Biochemist: The target is an NRDE family protein from Verrucomicrobiota, possibly just one domain of it.

Target sequence: MCTASWSAGHGRLSLCFNRDERKDRAAASPPDCRKIDGVRYLSPLDPVGGGTWLSVNEYGLCVFLLNNYEAQAQRTRGAIKARSRGAIPKRLAACPDRSSAVSALRDIGLEEFNPFHVGLADCDGVTVFSWNGVALAESKLERGFLTTSSCRTKEVEAYRAIRYAELNAKGRGLSSETRRLFHLETKNADPAFNPMMLRDESRTHSVAFIEVDGDKATLRYAATIDDTRTLAPASEKVLPVLK

Starting minibinder: DEDDEDMTPEERAFETALRAAAYLYQQGHGASEIIEALAAFPNYKAPASEVIKAVKEFMEEEDEDDQ

Predicted starting complex, target first:
Amino acid sequence: MCTASWSAGHGRLSLCFNRDERKDRAAASPPDCRKIDGVRYLSPLDPVGGGTWLSVNEYGLCVFLLNNYEAQAQRTRGAIKARSRGAIPKRLAACPDRSSAVSALRDIGLEEFNPFHVGLADCDGVTVFSWNGVALAESKLERGFLTTSSCRTKEVEAYRAIRYAELNAKGRGLSSETRRLFHLETKNADPAFNPMMLRDESRTHSVAFIEVDGDKATLRYAATIDDTRTLAPASEKVLPVLK
Amino acid sequence: DEDDEDMTPEERAFETALRAAAYLYQQGHGASEIIEALAAFPNYKAPASEVIKAVKEFMEEEDEDDQ
């Protein structure tokens, strides 16, 4: 249900995240400066489970999470795990770099969680790990795009990949302006296919924009207005990067 | 970088389909899954042989440079 895209390198990380969720899920709290194990980070708060899907800390480490619906669909019915996957970006927000975050991720009892993708991002690059319920696999995602859907998974993912590929025709990543247009796109007549998604029981609830450089991490966040697929005014939080 | 500025709309759509296949491969999908998914989009579908070729070329160039 979620869509993420990013560009990393040359001392910068730019990332955008559409959070798609059920309409009856309690509203998330907008981003705030939070603290875990003495480390400051920016994240929204999902009151269901007390975690988040997206964090960026004072070391410039960004952690984002998507549900792995394809892996979940391949498992037996009723294999639901009790722990919220949103605990993972919150826990990893304590880490000073990607390698520490990988070690911390492997120390988590992953069997307690339903399948997920977790991205570990900084100015030097992005590494994605996929938990399928049995094994944790590393992915090389240098070209900055990941999307999931709980409905018509393969077709929706292909459509959004086609749209990303059209906008990234030269293969060098999206500019910040083009990235925004991609994440707000509603060109498909079937609204379930768009990055700005709408279904009967689910929708895009928010769009988040992260910018990180050697000086600061910035998180801009805009909730959607009901089922309109338009954004309320964005908020912005800034966190100085330690060095 | 090729002379993509001279492409017809059909050629551009074909190249888009191959890049989308590379992104889906990068996300962990296999070639047969990618071919099946692209078939839902007639303007962007590509022959199986071309999808497999694009995926293999992507694997050989994982450490892409600006060269």

Structural biologist: All structures and binding effects here are predicted from modelled interfaces, not measured.

Biochemist: What does p.Leu24Ile + p.His29Lys + p.Phe41Trp do to the binder?

Structural biologist: It brings a large predicted loss. On the binder's first helix, Leu24 rests against target Glu157, Ala158 and Ala161, whereas isoleucine reaches only Ala158. In a binder loop, Trp41 keeps target Tyr159, Ile162 and Phe193 but loses Glu155 and Ala158. Lys29 forms salt bridges with target Glu70 and Glu157, which apparently cannot offset the poorer packing.

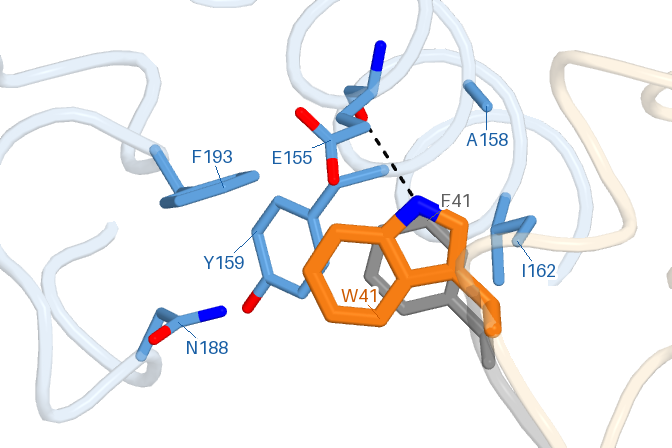
The p.Phe41Trp replacement near target Tyr159, Ile162 and Phe193, with the old side chain gray, the new one orange and target residues blue. Each close-up shows one of several predicted models, with close polar atoms joined by dashes; the discussion ignores those that don't recur across predictions.

Biochemist: From the starting design again, what about p.Leu24Phe + p.Ala37Val + p.Phe41Tyr + p.Glu64Ser?

Structural biologist: The predicted effect is strongly negative, and the binder shifts. Tyr41 hydrogen-bonds to target Glu166 but leaves Tyr159 and Phe193, perhaps because its hydroxyl suits that nonpolar patch poorly. Val37, on the second helix, moves from target Lys154 to Ala158 and Ile162. Phe24 keeps leucine's partners, and position 64 makes no lasting contact.

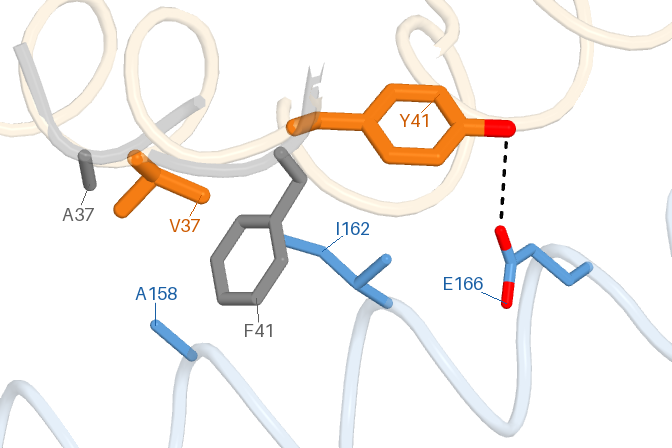
The p.Phe41Tyr and p.Ala37Val replacements near target Ala158, Ile162 and Glu166, with the old binder laid onto the new pose.

Biochemist: And p.Asp4Pro + p.Tyr23Ala + p.Tyr44His + p.Glu62Lys?

Structural biologist: That is computed to be very unfavorable, with no reliable binding pose. In the running best, Tyr23 lies against target Arg143, Tyr164 and Ala165 and hydrogen-bonds to Asn168, while loop residue Tyr44 meets target Ile162 and Glu166. Shrinking both plausibly removes important packing; positions 4 and 62 only graze the target to begin with.

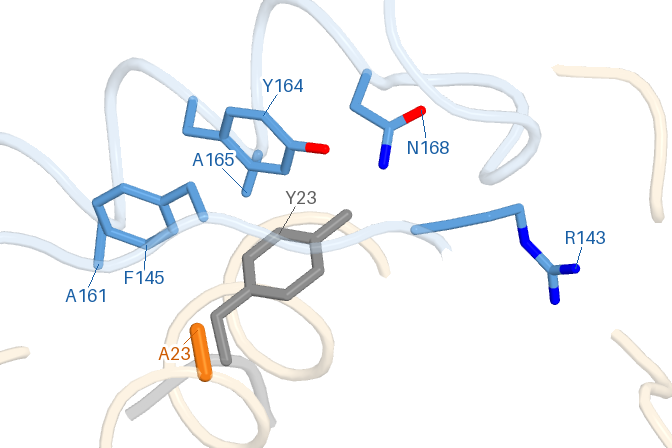
The p.Tyr23Ala replacement beside target Arg143, Tyr164, Ala165 and Asn168.

Biochemist: How does p.Thr16Ile + p.Gln26Arg + p.Glu33Leu fare?

Structural biologist: A large loss is predicted. Ile16 lacks threonine's contact with target Ile162, and Arg26 lacks glutamine's hydrogen bond to the backbone of target Lys140. Leu33 still touches target Lys154, but without a complementary charge. The pose shifts, taking binder Tyr23 away from target Tyr164, Ala165 and Asn168. No single replacement can be blamed.

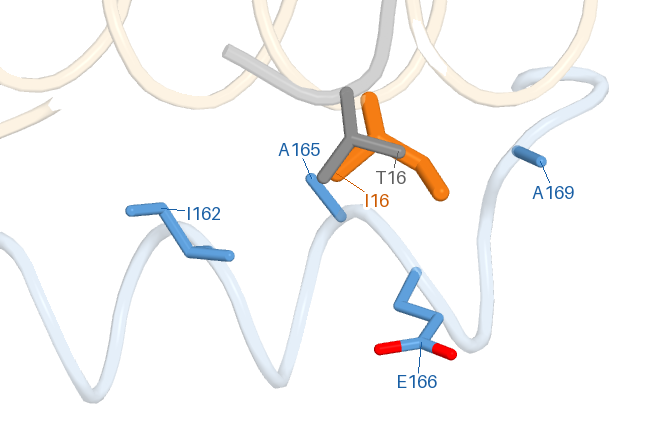
The p.Thr16Ile replacement near target Ile162, Ala165 and Glu166.

Biochemist: What happens with p.Arg19Ile + p.Ala20Ile + p.His29Ile + p.Tyr44Ile?

Structural biologist: The predicted effect is sharply negative, and no dependable pose emerges. Isoleucine's side chain cannot supply the hydrogen bonds from binder Arg19 to the target Ala165 backbone, His29 to target Glu157, or Tyr44 to target Glu166. Binder Ala20 also sits against target Ala161 and Ile162, where extra bulk may not fit.

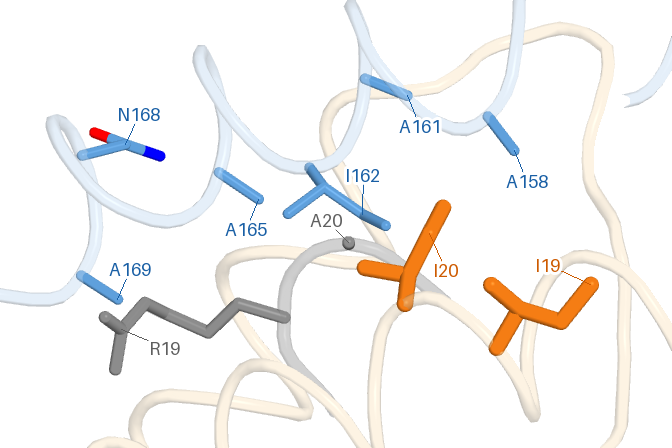
The p.Ala20Ile and p.Arg19Ile replacements near target Ala161, Ile162, Ala165 and Ala169.

Biochemist: And p.Asp4Leu + p.Ala20Ile + p.Ala40Gly + p.Tyr44Asp?

Structural biologist: Another large predicted loss, again without a trustworthy pose. Crowding at position 20 remains a suspect, and Asp44 would put a negative charge where tyrosine bonds to the acidic target Glu166. Binder Asp4 and Ala40 merely brush target Lys170 and Glu155, respectively.

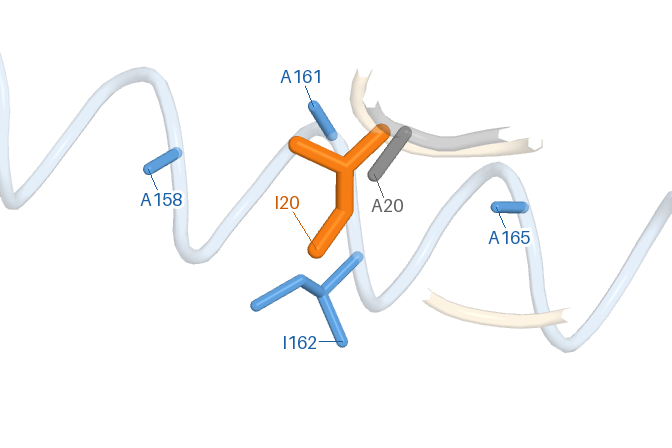
The p.Ala20Ile replacement near target Ala161 and Ile162, with the variant laid onto the earlier design's pose.

Biochemist: What about p.Asp4Glu + p.Tyr23Phe + p.Gln26Arg + p.Glu62Lys?

Structural biologist: It is computed to be highly unfavorable. Phe23 has no hydroxyl for target Asn168 and settles against Phe145, Thr147 and Ala161 instead. Arg26 lies near target Arg143, where like charges probably repel. Glu4 does reach target Lys170 and Lys62 stays peripheral, but binder Leu24 loses target Ala161.

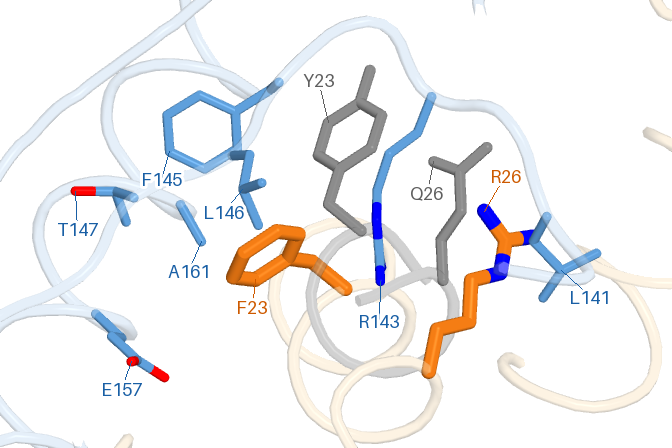
The p.Tyr23Phe and p.Gln26Arg replacements near target Arg143, Phe145, Thr147 and Ala161.

Biochemist: What about p.Asp4Phe + p.Tyr23Leu + p.Gln26Glu + p.His29Met?

Structural biologist: This is a predicted gain, and the candidate becomes the running best. Glu26 forms a salt bridge with target Arg143 and hydrogen-bonds to the backbone of Glu142 and Arg143. Leu23 gives up the bond to target Asn168 but nestles among Arg143, Phe145, Ala161 and Tyr164. Phe4 rests on target Glu166 and Ala169. Met29 lies against target Lys154, while binder Gln27 takes over histidine's hydrogen bond to target Glu157. Matched charges and nonpolar packing both plausibly help, though their shares cannot be separated.

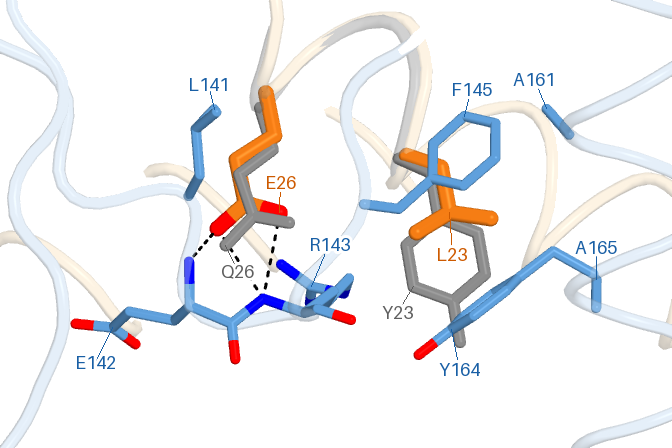
The p.Tyr23Leu and p.Gln26Glu replacements near target Glu142, Arg143, Phe145 and Tyr164.

Biochemist: On that new background, what does p.Asp1Arg + p.Phe4Trp + p.Leu24Val + p.Tyr44Phe do?

Structural biologist: Its predicted effect is strongly negative. The shorter Val24 touches target Glu157 but no longer Ala158 or Ala161. Phe44 keeps target Ile162 but cannot hydrogen-bond to Glu166, which Trp4 also leaves. Arg1 finds no stable partner. The grip on this target helix seems to loosen, despite a new salt bridge from binder Glu62 to target Arg143.

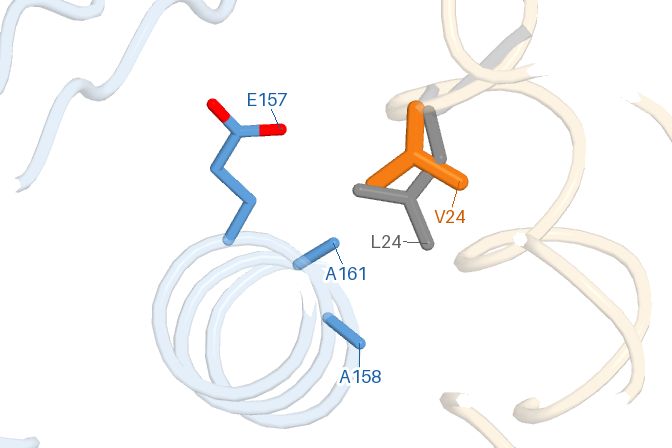
The p.Leu24Val replacement beside target Glu157, Ala158 and Ala161.

Biochemist: And p.Thr16Ile + p.Ala22Gln + p.Glu62Pro?

Structural biologist: The predicted effect is positive, so all three replacements join the running best. Ile16 touches target Ile162 and Glu166, though not Ala165, and may suit Ile162 better than polar threonine does. Gln22 lies against target Arg143 as alanine did, Pro62 has no lasting target contact, and binder Asp3 now meets target Lys170. These small changes do not clearly explain the gain, and Ile16 also appears in an earlier predicted loss.

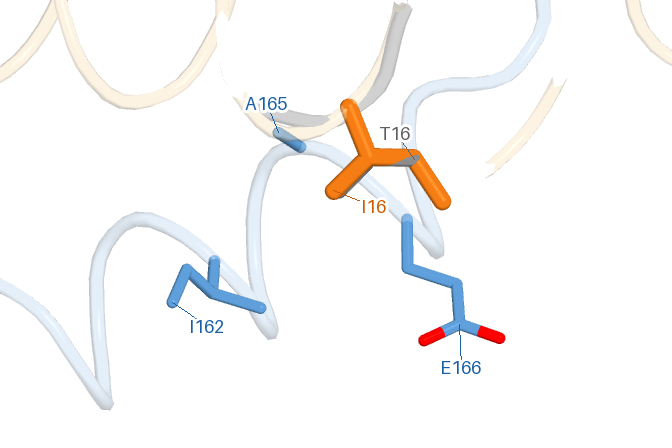
The p.Thr16Ile replacement beside target Ile162, Ala165 and Glu166.

Biochemist: From there, how does p.Phe4Tyr + p.Leu24Arg + p.Ala40Arg fare?

Structural biologist: A large loss is predicted, with no credible pose. Arginine at 24 puts a long, charged side chain where leucine covers target Ala158 and Ala161, probably a poor fit even with Glu157 nearby. Arg40 might crowd target Glu155, which alanine touches. Tyr4 adds a hydroxyl to a ring that rests on target Glu166 and Ala169.

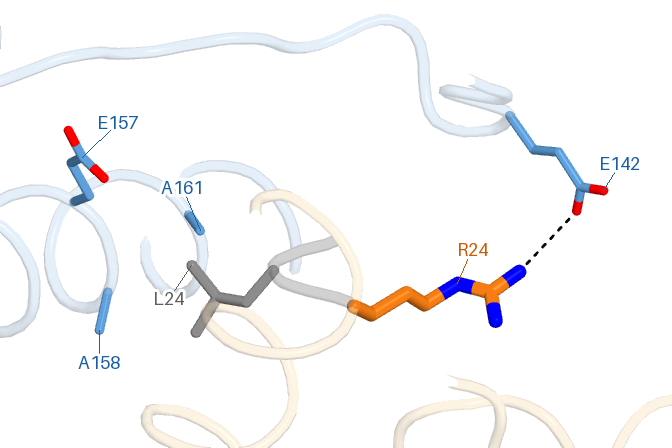
The p.Leu24Arg replacement near target Glu157, Ala158 and Ala161.

Biochemist: What about p.Asp3Gly + p.Leu38Trp + p.Phe58Tyr?

Structural biologist: That is computed to be unfavorable. Gly3 only skims target Ala169 and Lys170, and lacks the negative charge that may draw aspartate to the lysine. Trp38 still touches target Ile162, and Tyr58, on the third helix, still touches target Arg143, so the contacts reveal little about their roles.

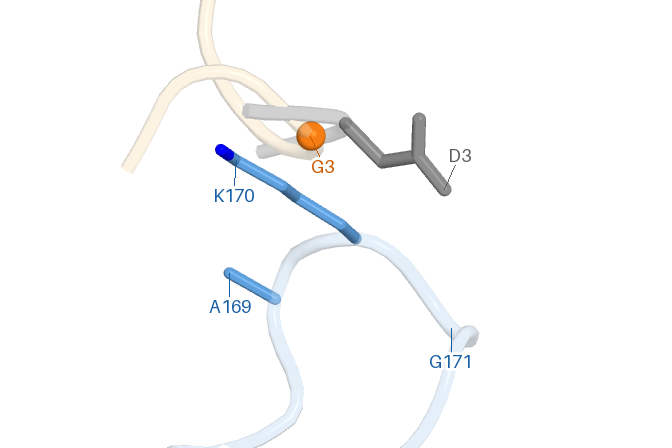
The p.Asp3Gly replacement near target Ala169, Lys170 and Gly171.

Biochemist: And p.Gln22His + p.Gln27Ile + p.Glu33Lys?

Structural biologist: The result is a predicted loss. Ile27 lies against target Phe145, Leu146 and Glu157 but cannot make glutamine's hydrogen bonds to Glu157 and the Thr147 backbone, a likely cost. Lys33 trades a salt bridge with target Lys154 for one with Glu70. His22 stays on target Arg143, while binder Phe58 and Asp3 lose their contacts.

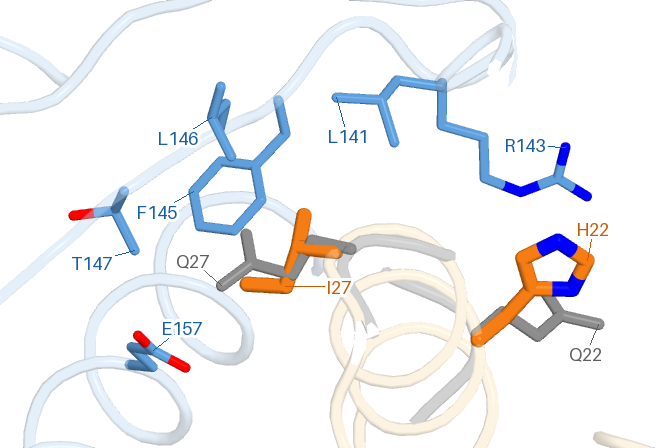
The p.Gln27Ile and p.Gln22His replacements near target Arg143, Leu146, Thr147 and Glu157.

Biochemist: What comes of p.Arg19Lys + p.Leu24Ala + p.Glu33Ile?

Structural biologist: The predicted effect is heavily negative, leaving no reliable pose. Lysine keeps the charge at 19 but may not reproduce arginine's hydrogen bonds to the backbone of target Asn168 and Ala169. Ala24 removes most of leucine's packing surface, and Ile33 cannot form the salt bridge to target Lys154.

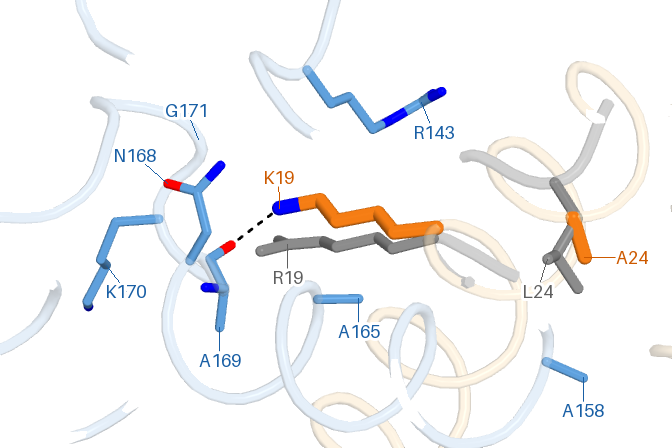
The p.Arg19Lys and p.Leu24Ala replacements near target Ala158, Asn168 and Ala169.

Biochemist: And p.Leu24Tyr + p.Ala37Ile + p.Phe58Lys?

Structural biologist: Computed to be very unfavorable, this candidate also lacks a dependable pose. Tyr24 and Ile37 add bulk where leucine and alanine already meet the target helix, around Ala158 and Lys154 respectively. Lys58 replaces a ring lying on target Arg143 with a like charge. Crowding and repulsion are both plausible.

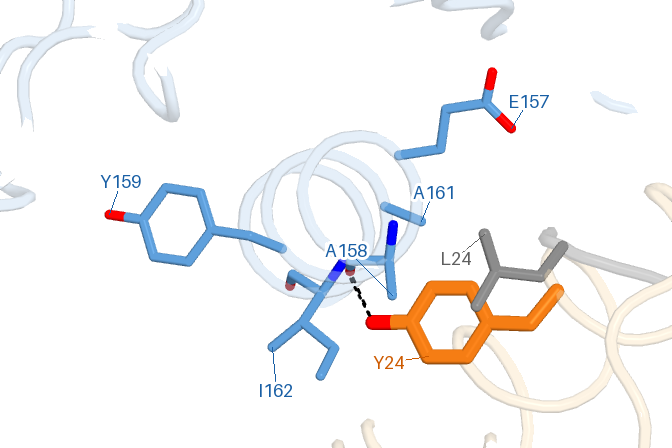
The p.Leu24Tyr replacement near target Glu157, Ala158 and Ala161.

Biochemist: How about p.Arg19Glu + p.Ala20Pro + p.Phe58Tyr?

Structural biologist: It gives a large predicted loss and a shifted pose. Glu19 gives up arginine's backbone bonds for a salt bridge with target Arg143 and a hydrogen bond to Asn168. Pro20, which may distort the binder's first helix, touches target Ala165 instead of Ala161 and Ile162. Tyr58 only grazes target Glu142, and binder Asp3 and Phe4 lose their hold.

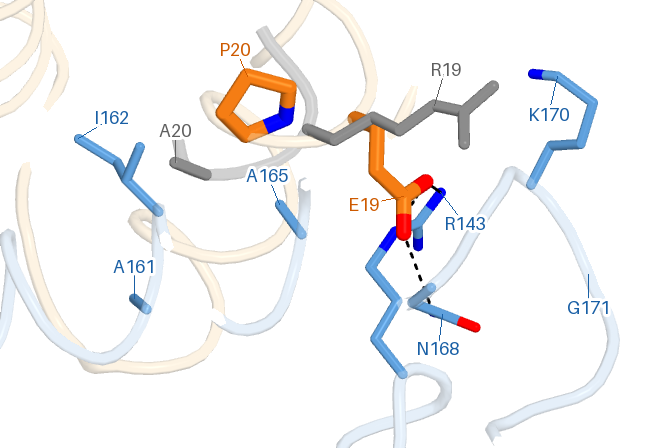
The p.Arg19Glu and p.Ala20Pro replacements near target Arg143, Ala165 and Asn168.

Biochemist: What does p.Asp3Gln + p.Leu23Glu + p.Phe58Trp do?

Structural biologist: Its predicted effect is strongly negative. Glu23 stays by target Arg143 and Tyr164 but loses Phe145 and Ala161, suggesting that a charge suits this partly nonpolar site poorly. Binder Gln27 and Met29 also lose their interactions with target Glu157. Gln3 still meets target Lys170, and Trp58 touches target Glu142 and Arg143.

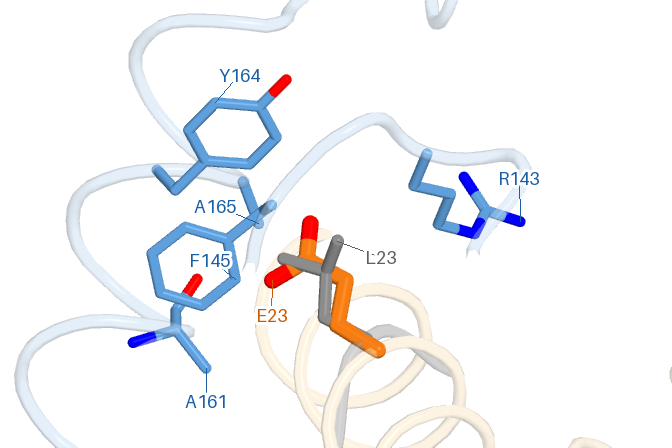
The p.Leu23Glu replacement near target Arg143, Phe145, Ala161 and Tyr164.

Biochemist: And p.Gln22Asn + p.Leu24Phe + p.Met29Tyr?

Structural biologist: A large loss is predicted. Asn22 and Phe24 keep their predecessors' partners. Tyr29 touches target Glu70 and Lys154 and hydrogen-bonds to Glu157, while binder Gln27 loses its own bond to Glu157 and Phe58 leaves target Arg143. The larger rings may disturb their neighbors, but the contacts hardly explain a loss this size.

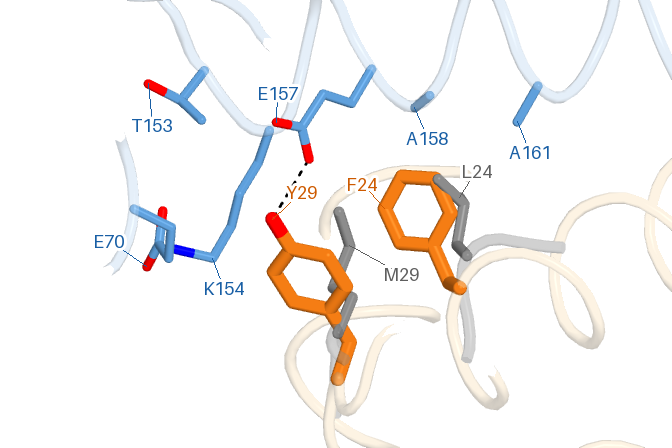
The p.Leu24Phe and p.Met29Tyr replacements near target Glu70, Lys154, Glu157 and Ala158.

Biochemist: Which design is best overall?

Structural biologist: The one carrying p.Asp4Phe + p.Thr16Ile + p.Ala22Gln + p.Tyr23Leu + p.Gln26Glu + p.His29Met + p.Glu62Pro. It is a predicted gain over the start, with a confidently modelled interface.

Final sequence: DEDFEDMTPEERAFEIALRAAQLLYEQGMGASEIIEALAAFPNYKAPASEVIKAVKEFMEEPDEDDQ

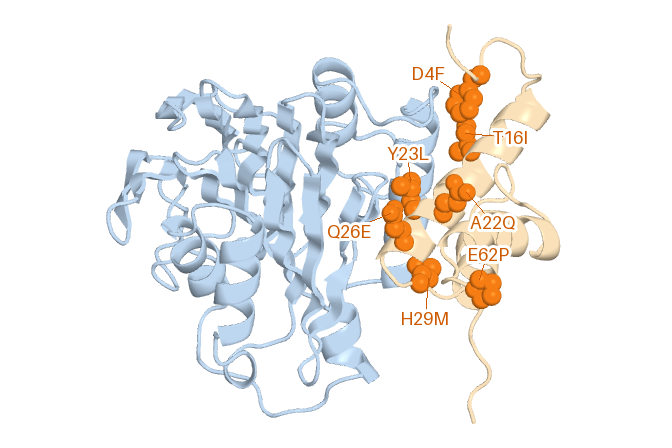
The whole final complex, with the target pale blue, the binder pale orange and side chains that differ from the start as orange spheres.

Biochemist: So what does this target want from a binder?

Structural biologist: Replacements always come in groups here, so each preference is an inference. The predictions favor closely fitted nonpolar packing along the target helix from Lys154 to Glu166: small alanines at binder positions 20 and 37, leucines at 24 and 38, isoleucine at 16, and phenylalanine at 41 reaching target Tyr159 and Phe193. Leucine at 23 spans that helix and target Phe145. Every candidate that changes Ala20, Leu24, Phe41 or Tyr44 is a large predicted loss.

Around this core, they favor well-placed polar groups: binder Arg19 for the backbone of target Asn168 and Ala169, Glu26 for the backbone of target Glu142 and Arg143, Gln27 for target Thr147 and Glu157, Glu33 for target Lys154, and Tyr44 for target Glu166. Binder Asp3, Phe4, Met29 and Phe58 cover the edges.

They disfavor bulk or proline at 20, resizing or reshaping Leu24, charge at 23 or 24, positive side chains beside target Arg143, and giving up packing or hydrogen bonds for a new salt bridge.